# Fitting an antibody to a Frankia regulatory protein

A lysine stood out in the binding site on this Frankia regulatory protein, a positive charge on a surface rich in valine, alanine and proline. The binder was an antibody Fv, and each candidate was compared with the baseline, the best design up to that point. All structures and binding outcomes here were computed, with no measurements behind them.

Target: MRVIPVNETLLTNVVAVSTATPDVDLDGKPKANRDGLPVHVVQVAVTYNGDASLLKVKVAGEPPKVSVGVPVALVGLTGTQWAMTDRHGISWSAREIRPLPAAPPPAAPPAGKN

Starting antibody: VH: QVQLQQSDAELVKPGASVKISCKASGYTYTNYIIHWVKQKPEQGLEWIGYILVLNGFTKYNEKFKGKATLTADKSSSTAYMQLNSLTSEDSAVYFCKMNPLFYWGQGTTLTVSS VL: DIVMTQSQKFMSTSLGNRVSVTCKASQNVYFNVAWFQQKPGQSPKTLIYSADDRNSGVPDRFTGSGSGTDFTLTINNVQSEDLAEYFCQQEYGNPFTFGGGTKLEIK

Modelled complex:
Amino acid sequence: MRVIPVNETLLTNVVAVSTATPDVDLDGKPKANRDGLPVHVVQVAVTYNGDASLLKVKVAGEPPKVSVGVPVALVGLTGTQWAMTDRHGISWSAREIRPLPAAPPPAAPPAGKN
Amino acid sequence: QVQLQQSDAELVKPGASVKISCKASGYTYTNYIIHWVKQKPEQGLEWIGYILVLNGFTKYNEKFKGKATLTADKSSSTAYMQLNSLTSEDSAVYFCKMNPLFYWGQGTTLTVSS
Amino acid sequence: DIVMTQSQKFMSTSLGNRVSVTCKASQNVYFNVAWFQQKPGQSPKTLIYSADDRNSGVPDRFTGSGSGTDFTLTINNVQSEDLAEYFCQQEYGNPFTFGGGTKLEIK
């Protein structure tokens, strides 16, 4: 299985840490997908089982309207395995990166230290 | 009611270092970003960088790499900015700003006396 | 660096009028512009983010518009408390640069 669907509902603390910027090749030229749509990248912080990670998530089409620090939903998140002669990794893509409302929570007592 | 409380004004000699704090109260989550912004009298605003409090991820304005170091203590909901090798050019008011929600600290005035 | 230009450094108006503060980016920043209000001796307040999204608690007489390179903050029905300096900022490219500011005076 080259393209692996992710259960994004198990991710917590899903936050954009960049705005959407063009995905570029080594020469700095904007990339498009096979349908000719422009590809954008958003760097997203996620947590799973207490482990925090930073993902570079690609999305095709119009750049999502996200700002730094905004909670987001990663809709249709997939990992694509890639391999070269001496290295391998995962490329992350989403069908949509949707900004979520940042309503303030009710005030709470300060949490205990540690 | 969310509030960002910054540390008191500082008067320091050239060559010293200073560490400015920004404590978030009334907000029980740690998946927020603290930006740091410099304002000199009669001058515009300069973005220094940000830190994601949850995991310590930072992004810097290249102009401030080596000058500023951003850290955070998620257990106390406090972000820090250390400024090194101070000169008169570092005399300014420094603000912290939370994303999302967009709260601003009250500012910390730094005076580097000759 | 992306340069954000606010061509009007000073503007003067009367109570109840409509004013527009403009900001031009040196390159396409899409919708990644925020607007701030700073009153003398105070910290800035965020009015608008993502070009046209109003921050919580900001009166609806403040509106943001534009995309790409040209952005506008419009203040309808100007009130005496709107005496302030207004800044734009782009969050598209590092570093996240600010405009030079526009001081609004009320006659």
């Amino acid at each position: 299985m080259r393209v692996i669907p992710v259960n994004e509902t198990l991710l917590t603390n899903v936050v954009a840490v960049s705005t959407a910027t063009p995905d570029v090749d080594l020469d700095g030229k904007p990339k498009a997908n096979r349908d000719g749509l422009p590809v954008h990248v958003v760097q997203v912080a996620v947590t799973y089982n207490g482990d925090a990670s930073l993902l570079k998530v690609k999305v095709a089409g119009e750049p999502p309207k996200v700002s730094v620090g905004v909670p987001v939903a990663l809709v249709g998140l997939t990992g694509t395995q890639w391999a070269m002669t001496d290295r391998h990794g995962i490329s992350w893509s989403a069908r949509e990166i949707r900004p979520l409302p940042a309503a303030p929570p009710p005030a709470a007592p300060p949490a205990g230290k540690n | 009611q969310v509030q960002l409380q910054q540390s008191d004004a500082e008067l320091v000699k050239p060559g010293a270092s200073v560490k400015i704090s920004c404590k978030a109260s009334g907000y029980t989550y740690t998946n927020y970003i603290i930006h740091w912004v410099k304002q000199k009298p009669e001058q515009g605003l300069e973005w220094i960088g940000y830190i994601l409090v949850l995991n310590g991820f930072t992004k810097y304005n290249e102009k401030f790499k080596g000058k500023a170091t951003l850290t955070a203590d998620k257990s106390s909901s406090t972000a820090y900015m250390q400024l090194n090798s101070l000169t008169s050019e570092d005399s300014a008011v420094y603000f912290c700003k939370m994303n999302p929600l967009f709260y601003w600290g009250q500012g910390t005035t730094l005076t580097v006396s000759s | 660096d992306i340069v954000m230009t606010q061509s009007q450094k000073f503007m003067s108006t009367s109570l109840g009028n409509r004013v527009s503060v403009t900001c031009k980016a040196s390159q396409n920043v899409y919708f990644n512009v925020a607007w701030f209000q700073q009153k003398p001796g105070q910290s800035p307040k965020t009015l608008i983010y993502s070009a046209d999204d109003r921050n919580s608690g900001v009166p609806d007489r403040f509106t943001g518009s534009g995309s790409g390179t040209d952005f506008t903050l419009t203040i309808n029905n100007v009130q005496s408390e709107d005496l302030a300096e207004y800044f734009c900022q782009q969050e598209y490219g590092n570093p996240f640069t600010f405009g030079g500011g526009t001081k609004l005076e009320i006659k």

HC and LC mark the antibody's heavy and light chains, and residues with neither label belong to the target. Numbering runs sequentially along each chain and follows no antibody convention.

## The light-chain loops near T19 and K65

The first candidate combined HC Y27F with LC F31Y, LC N32Y and LC Y92D. Originally, HC Y27 touched target P105, LC F31 lay along P63, P64 and K65, LC N32 met T19, and LC Y92 covered T21 and P22. The predicted consequence was far worse binding. No reliable pose emerged, so crowding at T19 and a charge facing P22 were only possible explanations.

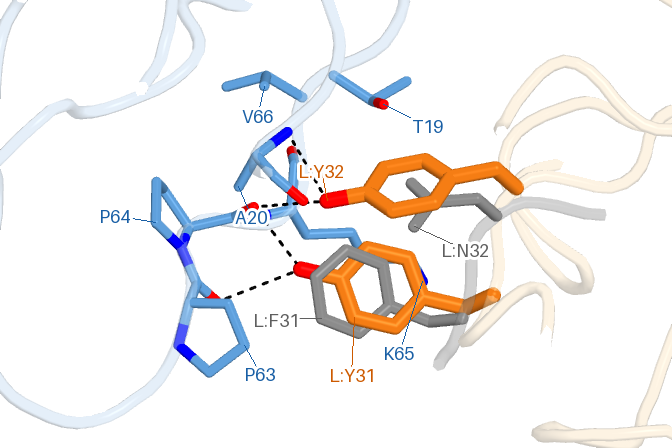
LC N32Y and LC F31Y near target T19, P63, P64 and K65, with old side chains gray, new ones orange and target residues blue. Throughout, dashed lines are the polar contacts of just the one model drawn; the discussion ignores those that don't recur across predictions.

## The heavy-chain loop over N13 and A52

HC L54F and HC N55H changed the residues resting on target N13 and A52, respectively, while HC T30K and HC F102G changed positions without lasting contacts. The bottom line was poorer predicted binding. HC H55 hydrogen-bonded to the N13 backbone, but the antibody shifted, separating HC F57 from V17, HC L101 from A102 and LC F31 from P63. Those losses may have outweighed the gains.

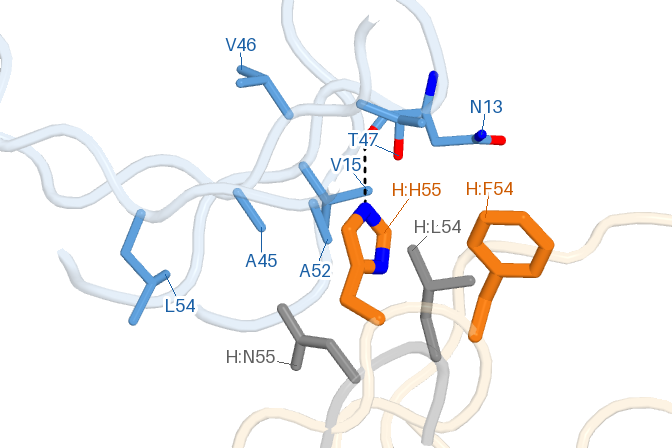
HC N55H and HC L54F near target N13, V15, A45 and A52.

Binding was next evaluated for HC N55K alone, replacing the asparagine against target A52, and the mutation was predicted to hurt. The lysine still reached A52, but HC F57 lost V17. A long, charged side chain may have suited this largely nonpolar patch poorly.

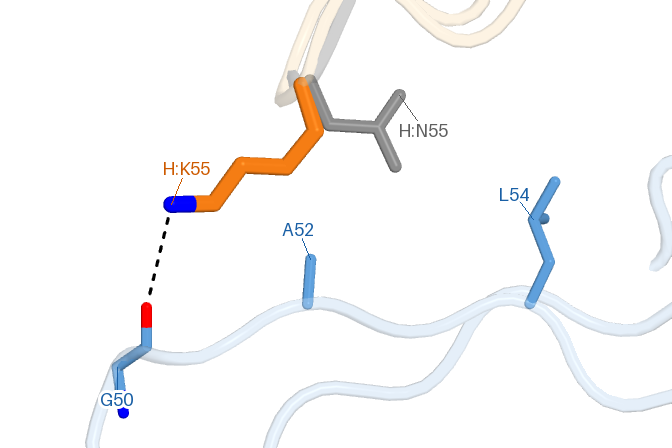
HC N55K near target G50, A52 and L54.

## Around V68, P22 and the neighboring loops

Another candidate joined HC L54P, HC L101K, LC Y92F and LC F96L. The original residues touched, in order, target N13, A102, the T21–P22 pair and V68. Binding was expected to fall sharply. The complex could not be modelled with confidence, though proline can distort a loop and lysine is costly to bury against alanine.

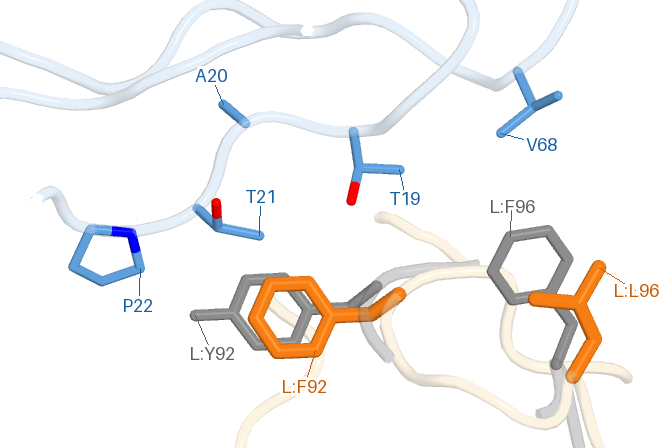
LC Y92F and LC F96L near target T21, P22 and V68.

HC Y50F, HC F57L, LC D53R and LC Y92W came together. HC Y50 had hydrogen-bonded to the target V17 backbone and touched V68, HC F57 had met V17 and L54, LC D53 had paired with K65, and LC Y92 had covered T21 and P22. All told, this variant was predicted to bind far more weakly. The V17 hydrogen bond and that salt bridge vanished, HC L57 only grazed V17, and LC W92 found no stable partner. Reversing a charge beside K65 was a plausible contributor, though it was not isolated.

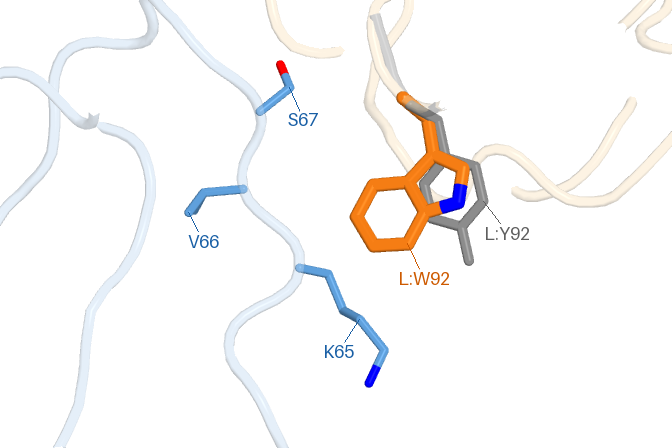
LC Y92W with target K65, V66 and S67, the old binder overlaid on the new pose.

HC F102G, on its own, removed a ring that had no persistent target contact. Against the baseline, it was predicted to be about an equally good binder. Glycine made no lasting contact either. This suggested that the earlier setback involving HC F102G had depended on its companion mutations.

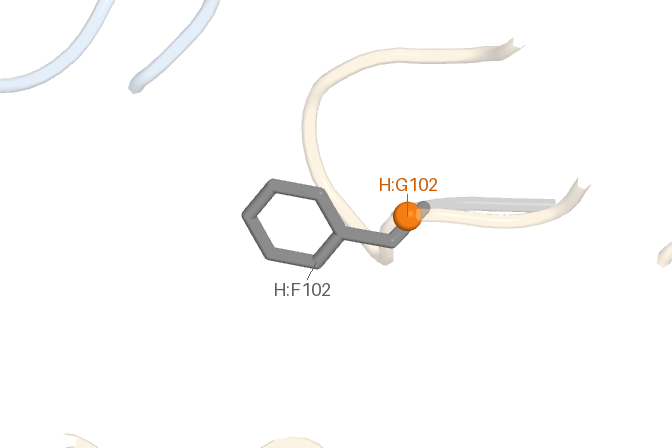
HC F102G, with no target residue near enough to draw.

HC L54G and HC N55H revisited the contacts with target N13 and A52, alongside HC Y29F and HC F102H at positions clear of the target. Predicted binding held, and the baseline stayed. HC H55 bonded to the N13 backbone and nestled against V15, A45, V46 and A52, but HC Y50 lost its bond to V17 and HC I33 left V68. Gains in one place apparently offset losses in another.

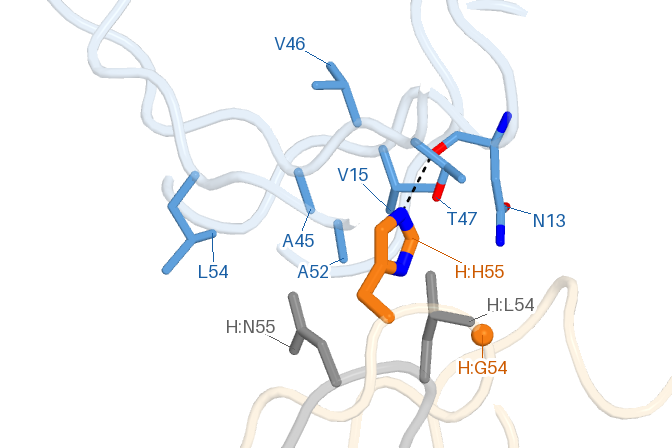
HC N55H and HC L54G near target N13, V15, A45, V46 and A52.

HC Y50R replaced the tyrosine at target V17 and V68, and LC Y30F the one on P63, while HC G26S and HC Y29V altered residues without steady contacts. The net result was much poorer predicted binding. No trustworthy pose was available to explain it, although arginine would plausibly be unwelcome between valines.

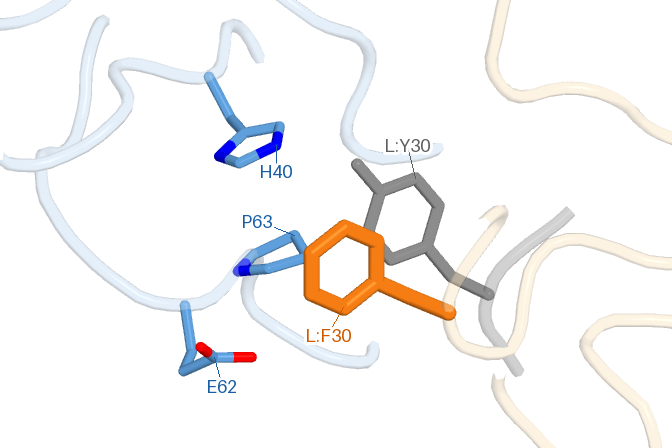
LC Y30F near target H40, E62 and P63.

## The proline-rich tail

HC Y27F, which took the hydroxyl off the ring lying on target P105, was evaluated alone. It helped predicted binding and entered the baseline. HC F27 itself had no steady contact, but HC Y29 bonded to the A103 backbone, LC S50 bonded to S67, and HC P100 reached V70, while contacts with A102 were lost. The benefit therefore seemed indirect.

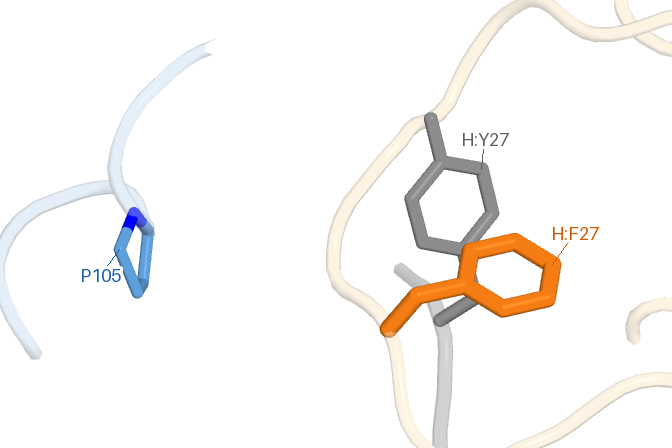
HC Y27F near target P105.

## From T19 and P63 across to V17

LC F31Q and LC N32S replaced the ring along target P63 to K65 and the amide against T19. Binding was expected to rise, and both mutations were carried forward. LC Q31 kept only K65, LC S32 added a hydrogen bond to T19, and LC E91 gained V68. A small hydroxyl side chain may have fitted the threonine well, but neither mutation was tested alone.

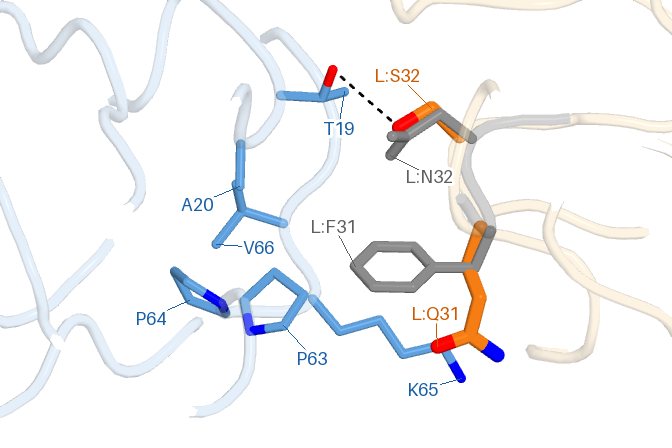
LC F31Q and LC N32S near target T19, P63, P64 and K65.

The reversion HC F27Y came with HC Y50W, HC N99D and LC Y30L. In the baseline, HC F27 lacked a steady partner, HC Y50 and HC N99 bonded to the backbones of target V17 and V68, respectively, and LC Y30 touched P22 and P63. All told, the variant was predicted to bind more strongly, and it became the baseline.

HC Y27 now bonded to the A103 backbone and touched P105, HC W50 lay on V17, LC L30 kept P63, and HC P100 and HC L101 regained A102. HC D99 only brushed V68 and G69. Better nonpolar packing may have repaid the lost bonds to V17 and V68, and the value of HC Y27 may have depended on the surrounding sequence.

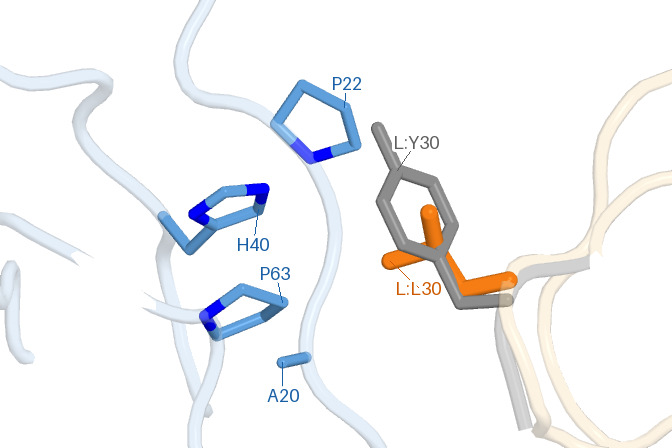
LC Y30L near target A20, P22, H40 and P63.

## The strand surface and the V15 patch

HC Y27V, HC F57Q, HC K59Y and LC Y92M followed. HC Y27 had held target A103 and P105, HC F57 had spanned A45 and A52 to L54, HC K59 had skimmed Q43, and LC Y92 had covered T21 and P22. Versus the baseline, this was a much weaker binder in the prediction. HC V27 and HC Y59 made no lasting contact, HC Q57 kept only target L54, and LC M92 only P22. Losing broad aromatic surfaces was the likely cost.

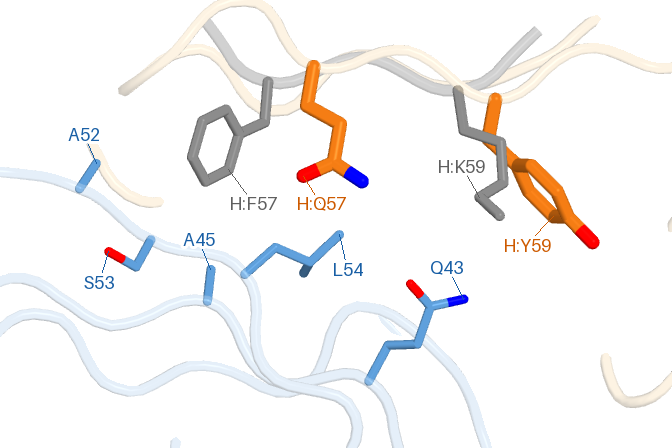
HC F57Q and HC K59Y near target Q43, A45, A52, S53 and L54.

HC L52S alone shortened the leucine resting on target V15. Its computed consequence was far worse binding. Serine lost that contact, the antibody shifted, HC I33 left V17, and HC Y27 lost its A103 bond and P105 contact. The leucine probably served as a hydrophobic anchor for the wider pose.

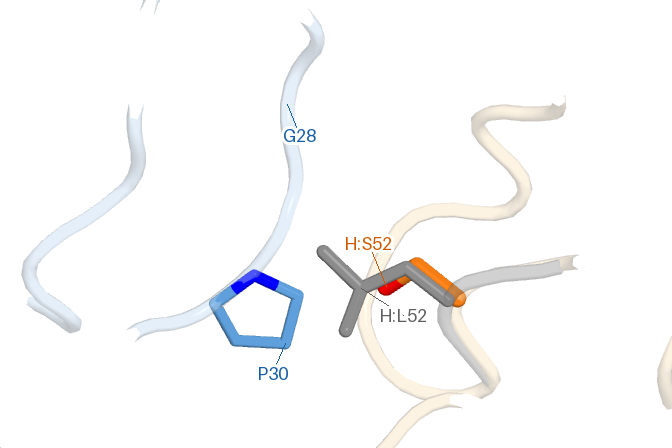
HC L52S with target G28 and P30, the old binder overlaid on the new pose.

HC Y29T, HC N31F, HC L52W and LC D52N changed partners of target A103, N13, V15 and K65, respectively. The bottom line was much poorer predicted binding. HC W52 still touched V15, but HC T29 left A103, HC F31 lacked the old bond to the N13 backbone, and LC N52 offered K65 a hydrogen bond in place of a salt bridge. HC Y27 also loosened from the tail, so several losses may have added up.

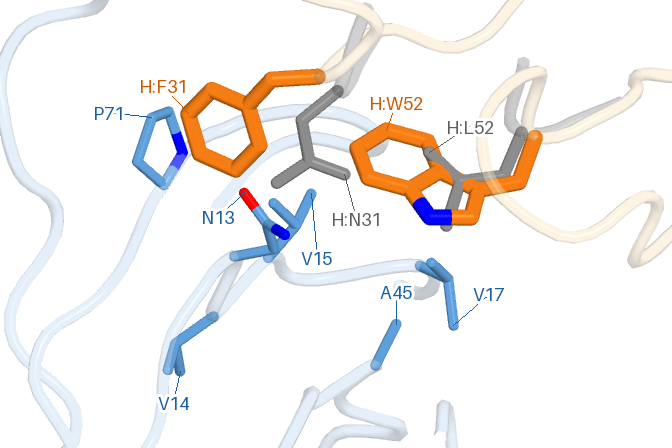
HC N31F and HC L52W near target N13, V15 and V17.

## The rim at P106 and K65

HC T28L and LC Q31Y replaced residues that by then only grazed target P106 and K65, respectively. On evaluation, the pair neither helped nor hurt predicted binding appreciably, and it was not kept. HC L28 settled on P106 and LC Y31 bonded to the backbones of A20, P64 and V66, but HC L52 lost V15. That loss may have cancelled the gains.

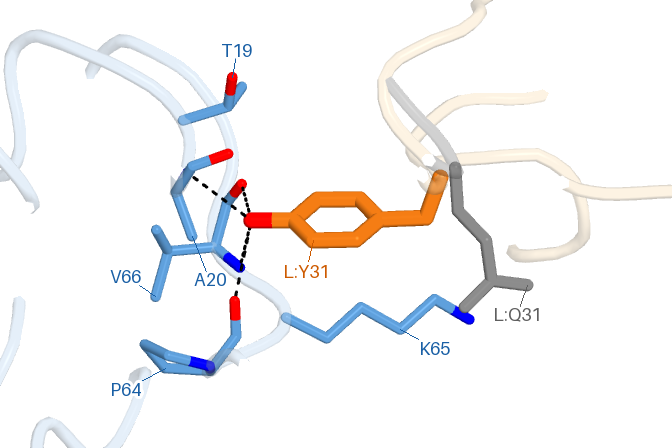
LC Q31Y near target T19, A20, P64, K65 and V66.

## The interface as a whole

The best design carried HC Y50W, HC N99D, LC Y30L, LC F31Q and LC N32S, with HC Y27 restored. Its interface was modelled with confidence, and it was predicted to bind far better than the starting antibody.

Final antibody: VH: QVQLQQSDAELVKPGASVKISCKASGYTYTNYIIHWVKQKPEQGLEWIGWILVLNGFTKYNEKFKGKATLTADKSSSTAYMQLNSLTSEDSAVYFCKMDPLFYWGQGTTLTVSS VL: DIVMTQSQKFMSTSLGNRVSVTCKASQNVLQSVAWFQQKPGQSPKTLIYSADDRNSGVPDRFTGSGSGTDFTLTINNVQSEDLAEYFCQQEYGNPFTFGGGTKLEIK

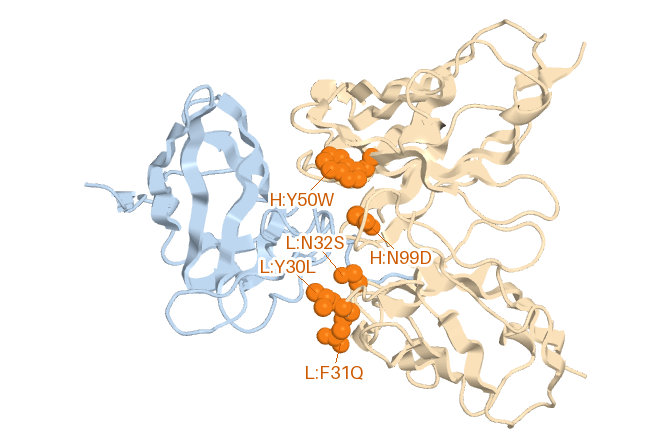
The final complex, with the target pale blue, the binder pale orange and side chains that differ from the start as orange spheres.

The predictions favored hydrophobic cover for the target's small nonpolar residues. The clearest case was HC L52 on V15, accompanied by aromatic rings: HC W50 on V17, HC F57 around A52, HC Y27 on P105, LC Y92 on P22 and LC F96 on V68. The favored polar partners were acidic LC D52 and LC D53 at K65, small LC S32 at T19, and the HC N31 amide at the N13 backbone, although none of these was varied alone.

The predictions disfavored serine at HC 52 and lysine at HC 55, as well as combinations that stripped several contacting rings or removed a negative charge beside K65. Extra hydrogen bonds were not enough in themselves, and the designs predicted to bind best kept the nonpolar surface covered and the lysine paired.